# Recognition of the ACT domain-containing protein ACR by a helical minibinder

The target is the ACT domain-containing protein ACR from commelinids, and the sequence used may represent a single domain. The binder is a minibinder of 74 residues.

Target: MISLPNIVDVDIATHIEIHDDGPERSLLLVETADRPGLLIDLVKIISDNSVTVQSGEFDTEGLLAKAKFHVSYRGKPLIKSLKDVIVNSLRYYLRRPTTEDASF

Starting binder: SAYERFMRGRKRGLQLLIQIQRAEAAADIKELKRLLKILKRIAREAKNEEIYMVSEHLIGMIKRIIREIRKAMQ

Computed backbone of the complex, before any changes:
Amino acid sequence: MISLPNIVDVDIATHIEIHDDGPERSLLLVETADRPGLLIDLVKIISDNSVTVQSGEFDTEGLLAKAKFHVSYRGKPLIKSLKDVIVNSLRYYLRRPTTEDASF
Amino acid sequence: SAYERFMRGRKRGLQLLIQIQRAEAAADIKELKRLLKILKRIAREAKNEEIYMVSEHLIGMIKRIIREIRKAMQ
């Protein structure tokens, strides 16, 4: 029997913030456990909501991925409701169990 | 290291997204086609599943953008 580590039980905080950064953009900060597929999930959530990435960094520290994106919607900072959509989508996807990947 | 190459690939993928979105805003089909060739090469040479998946996603994005630009020109 394969004993699978339960990645859901790893107490690595996922931290997501979006704050306005001047009159034309917002800053999206994501810190979460790194995993295969993390970048594609970020890219899909951003692009699915018609959010533009003006610039960004994606780095790691140990097991933690750190992403810092300057984003806009139609040349403006993200309004509150869009910020909430992005944060909630990210929190859902980044919290998902990865039991399929736990042993492989 | 293999991990360092992986992280460079992620950073390149992010840079390519930014370039695609700039070319979209400019309706620059020539630049979009240039980026498409780069991404097809990256996808063919990818040794990492995530890099392959990001490349394929961006390829699809460029194709949709070009189609929309051409439709608007009709």
């Amino acid at each position: 029997m394969i004993s699978l580590p339960n990645i859901v039980d790893v107490d690595i905080a996922t931290h997501i913030e979006i704050h306005d950064d001047g009159p034309e953009r917002s800053l999206l900060l994501v810190e979460t456990a790194d995993r295969p597929g993390l970048l594609i999930d970020l890219v899909k959530i951003i692009s699915d909501n018609s959010v533009t990435v003006q610039s960004g960094e994606f780095d790691t520290e140990g097991l933690l991925a750190k992403a810092k994106f300057h984003v806009s919607y139609r040349g403006k900072p993200l309004i509150k409701s869009l910020k909430d959509v992005i944060v909630n989508s990210l929190r859902y996807y980044l919290r998902r169990p990865t039991t399929e990947d736990a042993s492989f | 290291s293999a991990y360092e190459r992986f992280m460079r690939g992620r950073k390149r993928g992010l840079q390519l997204l930014i370039q695609i979105q700039r070319a979209e805003a400019a309706a620059d089909i020539k630049e979009l086609k240039r980026l498409l060739k780069i991404l097809k090469r990256i996808a063919r040479e990818a040794k990492n599943e995530e890099i392959y998946m990001v490349s394929e996603h961006l390829i699809g994005m460029i194709k949709r953008i070009i189609r929309e630009i051409r439709k608007a020109m009709q």

The site combines a target loop (D34 to G37), the helix that follows it (L38 to S47) and a stretch of strand (T52 to T60), with F69 nearby. In the starting design, binder helix 1 lies along the strand and reaches the loop, while binder helix 3 meets the target helix.

All structures and outcomes here are computed, with no experiment behind them. Each variant makes one swap in the current lead, the best design so far, and is compared with it. Swaps always refer to binder residues.

## 1. H57F

Introducing H57F into the binder greatly decreases its predicted affinity for the target. H57, on helix 3, rests against target I40 and K44 and forms a hydrogen bond with target S47. Phenylalanine keeps the packing and adds target V43, but its ring cannot supply that bond.

Helix 1 also suffers: binder K11 loses its salt bridge to target D59, binder L14 its contact with target E57, and binder R22 its bond to the backbone of target Q54. Extra nonpolar contact appears to be a poor trade for these interactions. The starting design remains the lead.

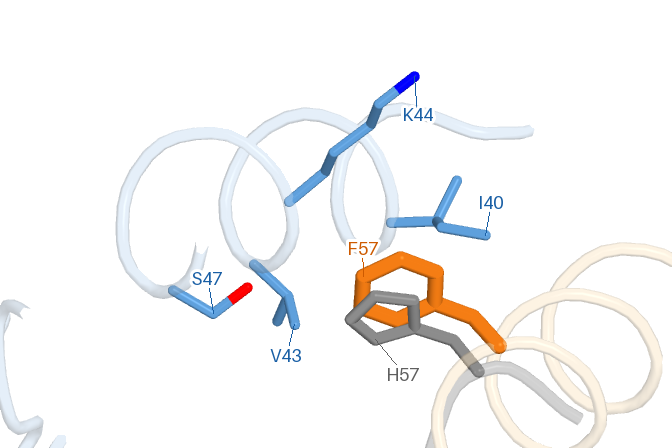
H57F beside target I40, V43, K44 and S47, with the old side chain gray, the new one orange and target residues blue. Throughout, dashed lines are the polar contacts of just the one model drawn; the text goes by what most predictions agree on, which may be fewer bonds.

## 2. K47R

The predicted grip of the K47R variant on the target tightens. Position 47 lies in a binder loop, where neither lysine nor arginine makes lasting contact with the target. Elsewhere, binder E50 loses a hydrogen bond to the backbone of target L38, so the contacts do not explain the gain. Arginine preserves the positive charge and may simply suit the loop better. K47R is carried forward.

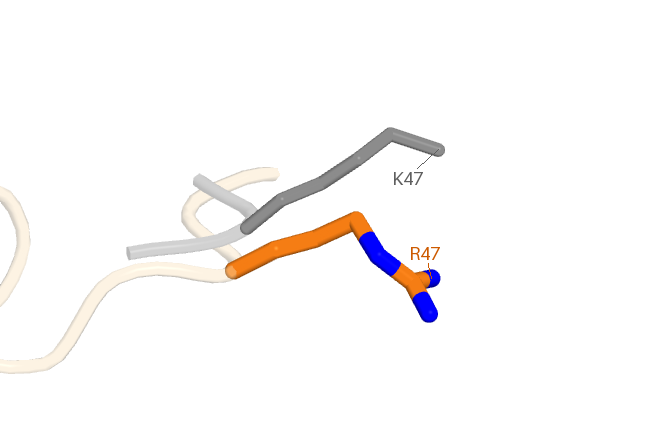
K47R, with no target residue near enough to be drawn.

## 3. Y3E

Y3E versus the current lead: about equivalent in predicted binding. In the lead, Y3 near the start of helix 1 forms hydrogen bonds with target D34 and T60. The shorter, negatively charged glutamate finds no regular partner, while binder M61 gains contact with target S47. The tyrosine's bonds at this edge of the interface seem to contribute little overall. The swap is not kept.

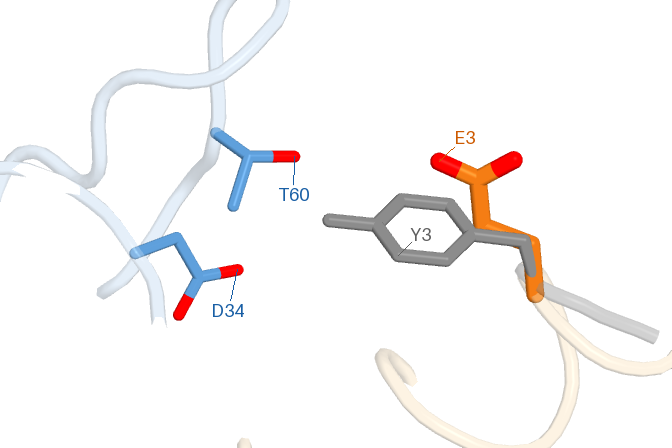
Y3E with target D34 and T60.

## 4. M7Q

Introducing M7Q lowers the binder's computed affinity. M7, on helix 1, lays its flexible, nonpolar side chain across target F58, D59 and T60. Glutamine is similar in length but ends in a polar amide, and here it only grazes target D34, F58 and T60. The likely cost is that packing is lost with no definite interaction to replace it. The lead retains M7.

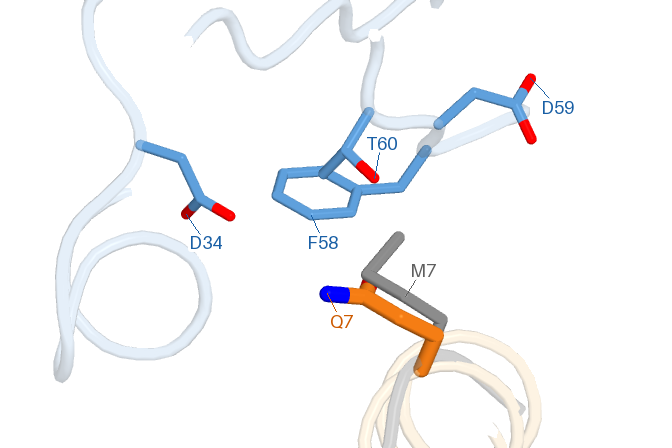
M7Q with target D34, F58, D59 and T60.

## 5. E50R

The modelled grip of the E50R variant loosens sharply. E50, on helix 3, sits against target G37 and L39 and forms hydrogen bonds with their backbone. This is where the target helix begins, and the exposed NH groups and partial positive charge at such a place suit a carboxylate.

Arginine is larger, positive and unable to accept those bonds. The variant cannot be placed reliably on the target, which suggests that the glutamate helps fix the binder's position. E50 stays.

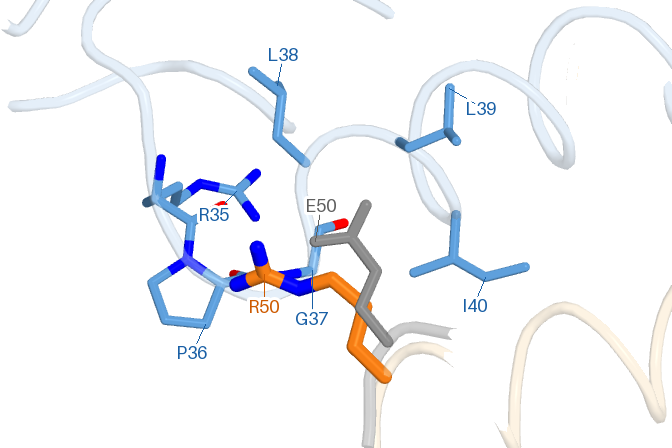
E50R laid onto the earlier design's pose, with target R35, P36, G37, L38, L39 and I40.

## 6. H57F with K47R present

H57F versus the current lead, which now carries K47R: predicted to be much weaker. Phenylalanine again touches target I40, V43 and K44 and gives up the hydrogen bond to target S47. This time the other losses fall on helix 3, where binder E50 and V54 cease to pack against target L39. The missing S47 bond is common to both backgrounds and is a plausible cause, although the larger ring may also fit poorly. The lead is unchanged.

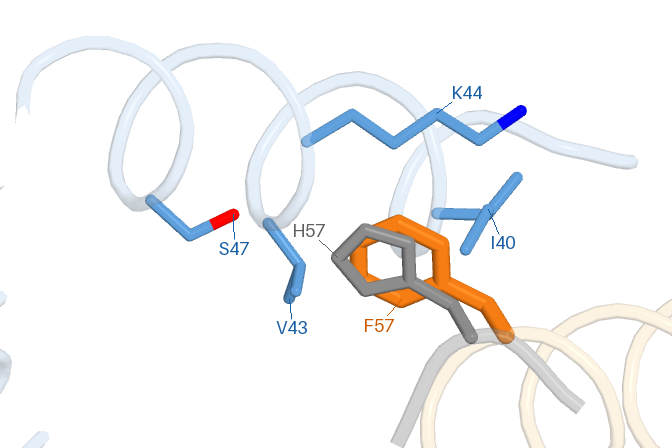
H57F with target I40, V43, K44 and S47.

## 7. G13L

Introducing G13L into the binder increases its predicted affinity. Neither residue at this helix 1 position engages the target consistently, but contacts nearby change. Binder K11 now packs against target D59, and binder Q15 gains a hydrogen bond to the backbone of target G56, while binder Q21 loses its bond to the backbone of target V51.

Leucine favors a helix much more than glycine does, so it may steady helix 1 or adjust how it lies along the strand. G13L joins K47R in the lead.

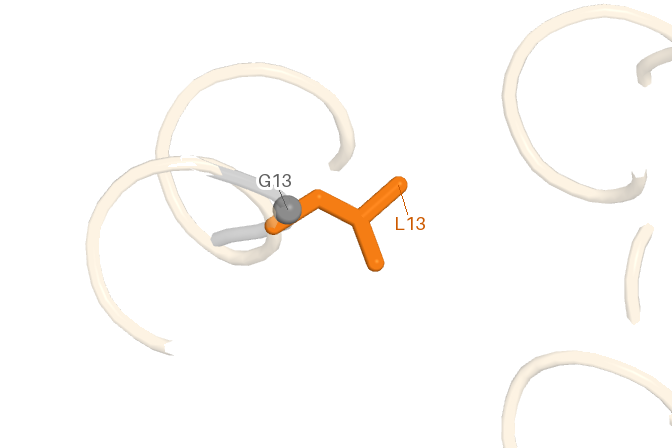
G13L, with no target residue near enough to be drawn.

## 8. M7Q with G13L present

On the lead carrying G13L, the predicted grip of the M7Q variant neither tightens nor loosens appreciably. The methionine's packing against target F58, D59 and T60 disappears, but glutamine now forms a hydrogen bond with target D34. Binder Y3 loses its bond to target T60, and binder K11 its packing against target D59.

The new bond may offset the losses, or a steadier helix may tolerate them better. Comparison with variant 4 shows that a swap's effect can depend on the rest of the binder. M7 is retained.

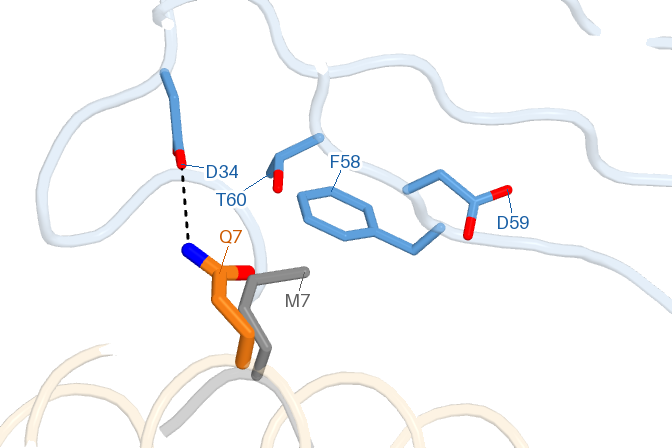
M7Q with target D34, F58, D59 and T60.

## 9. R10L

R10L versus the current lead: far weaker in computed binding. R10, on helix 1, forms a salt bridge with target D34, donates a hydrogen bond to the backbone of target R35, and lies against target L39 and F58. Leucine offers nonpolar surface but lacks the reach, charge and donor groups, and no dependable bound arrangement emerges for this variant. Hydrophobic character alone is apparently insufficient here, and the swap is dropped.

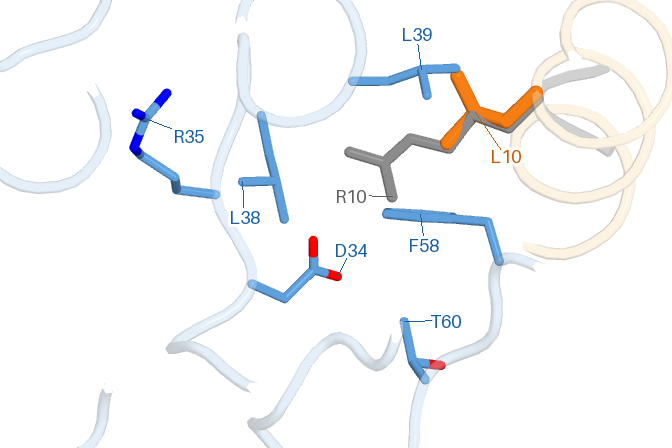
R10L with target D34, R35, L38, L39, F58 and T60.

## 10. R10E

Introducing R10E greatly reduces the expected affinity. Glutamate would bring a negative charge toward target D34 and could not donate the arginine's bond to the backbone of target R35. The binder's placement is again uncertain, so repulsion remains an inference. Together with R10L, the result suggests that this position needs a long, positive hydrogen bond donor. R10 stays.

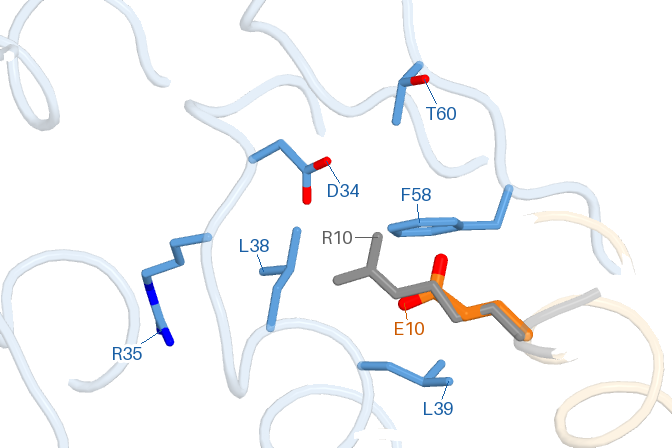
R10E with target D34, R35, L38, L39, F58 and T60.

## 11. I18V

The modelled grip of the I18V variant stays about the same. I18, on helix 1, covers target V53, Q54 and S55 in the strand. Valine, also branched and nonpolar but one carbon smaller, still meets Q54 and S55 while falling short of V53. That contact seems dispensable, perhaps because binder L17 also lies against target V53. With no clear gain, the lead keeps I18.

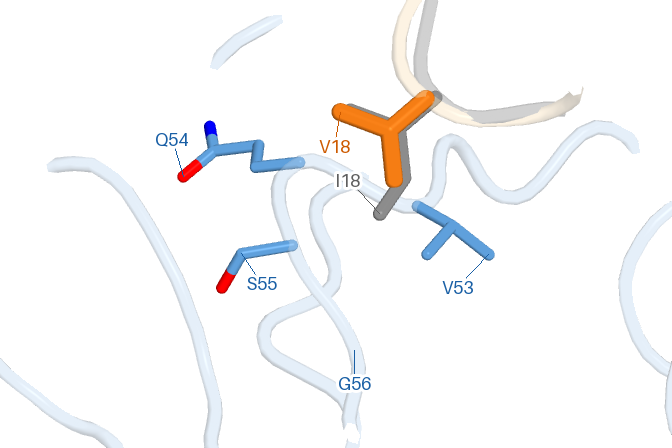
I18V with target V53, Q54, S55 and G56.

## 12. K11L

K11L versus the current lead: predicted to be much weaker. K11, on helix 1, lies alongside target D59 and pairs with its charge. Leucine cannot form that salt bridge and touches target F58 instead.

The changes spread. Binder Q15 and E50 lose their bonds to the backbone of target G56 and G37, respectively, and binder M53 loses contact with target I40, although binder Q21 regains its bond to the backbone of target V51. The charge pair may help hold the binder in register. The swap is not adopted.

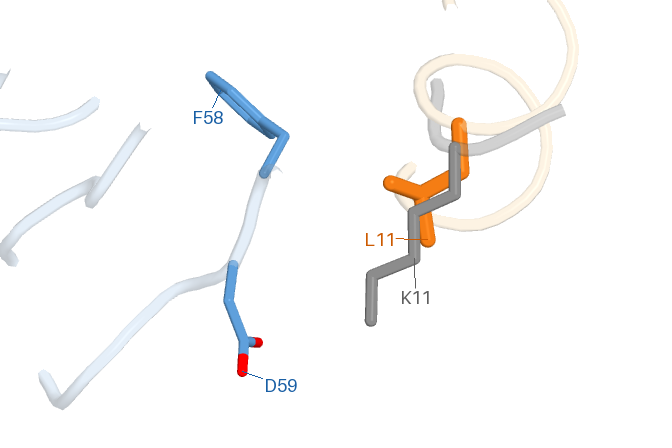
K11L with target F58 and D59.

## 13. H57E

Introducing H57E decreases the binder's predicted affinity. Glutamate preserves the histidine's contacts with target I40 and K44, but loses the hydrogen bond to target S47 and places a negative charge near target D48. Binder K11 also stops packing against target D59. Repulsion probably contributes, and the S47 bond is missing just as it is with phenylalanine, though the setback here is smaller. H57 remains.

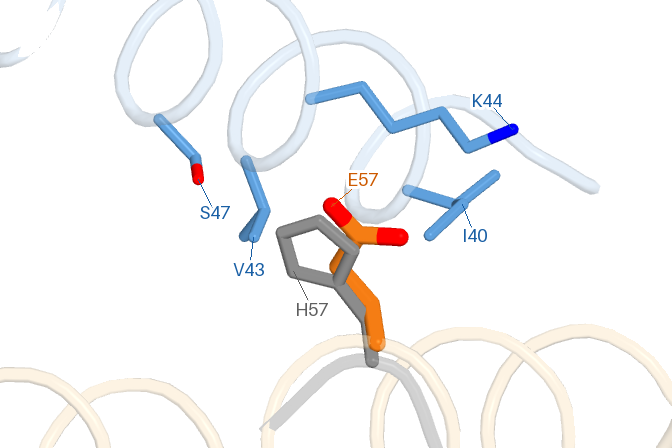
H57E with target I40, V43, K44 and S47.

## 14. M7H

The computed grip of the M7H variant loosens greatly. Histidine touches target F58, D59 and T60 just as methionine does, and binder E50 even gains a hydrogen bond to the backbone of target I40. These contacts leave the decline unexplained. A rigid ring might adapt less well here than the flexible chains of methionine and glutamine, but that is conjecture. The lead keeps M7.

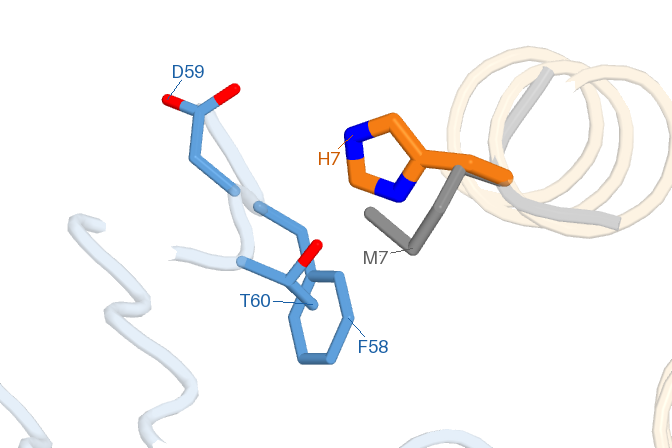
M7H with target F58, D59 and T60.

## 15. M61N

M61N versus the current lead: far weaker in predicted binding. M61, on helix 3, only brushes target S47 in the lead, and asparagine has no persistent target partner. Packing is also lost between binder K11 and target D59, and between binder M53 and target I40.

So light a direct contact hardly accounts for so large a drop. Asparagine is short, polar and a poor helix former, so it may disturb helix 3 or the binder's internal packing. M61 stays.

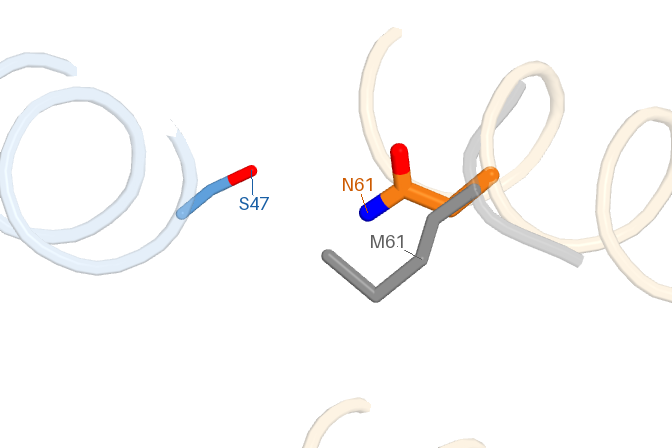
M61N with target S47.

## 16. L14E

Introducing L14E sharply lowers the modelled affinity. L14, in the middle of helix 1, nestles against target G56, E57 and F69. The glycine leaves room for a side chain, and the phenylalanine offers a nonpolar surface. With glutamate, the prediction yields no trustworthy binding position. Burying a charge in this patch, close to the acidic target E57, is probably too costly. The swap is discarded.

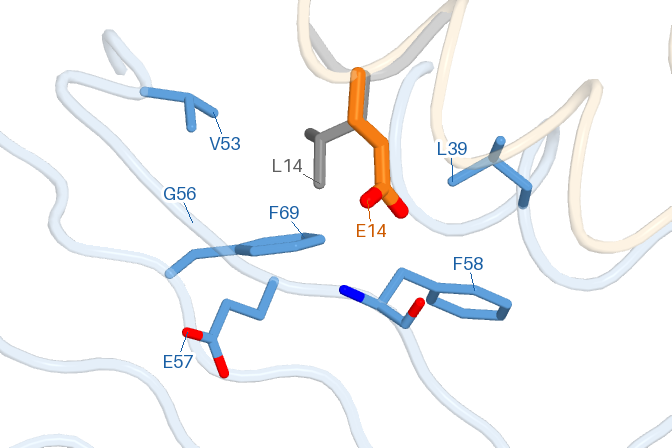
L14E laid onto the earlier design's pose, with target L39, V53, G56, E57, F58 and F69.

## The resulting design

The best design is variant 7, which carries G13L and K47R: SAYERFMRGRKRLLQLLIQIQRAEAAADIKELKRLLKILKRIAREARNEEIYMVSEHLIGMIKRIIREIRKAMQ

It is predicted to bind far better than the starting design, and its interface is modelled with confidence. Neither new side chain makes sustained contact with the target, so both benefits appear to be indirect.

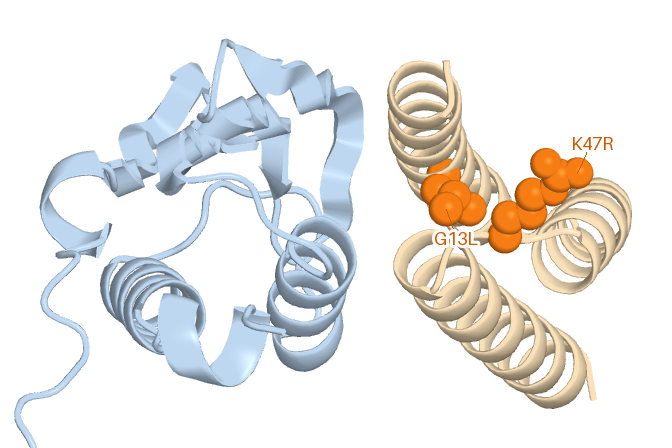
The whole final complex, with the target pale blue, the binder pale orange and the side chains changed by G13L and K47R as orange spheres.

## What this target wants from a binder

Along the target's loop and strand, the predictions favor a helix that combines positive charge with nonpolar packing: arginine at binder position 10 for target D34 and the R35 backbone, lysine at 11 for target D59, and leucine at 14 for the patch around target G56 and F69. Methionine is the most dependable residue tried at position 7, with glutamine matching it only when G13L is present. Position 18 accepts isoleucine or valine, and position 3 tolerates glutamate in place of tyrosine.

At the target helix, they favor glutamate at binder position 50 to accept backbone hydrogen bonds, and histidine at 57 to lie against target I40 and K44 while bonding to target S47. Among binder positions with little or no direct contact, they prefer leucine at 13, arginine at 47 and methionine at 61.

The predictions argue against reversing the charge at binder positions 10 or 50, trading the salt bridges at 10 or 11 for leucine, and placing an acid at 14 or 57. They also disfavor asparagine at 61, phenylalanine at 57 and histidine at 7, even though both rings keep their contact with the target.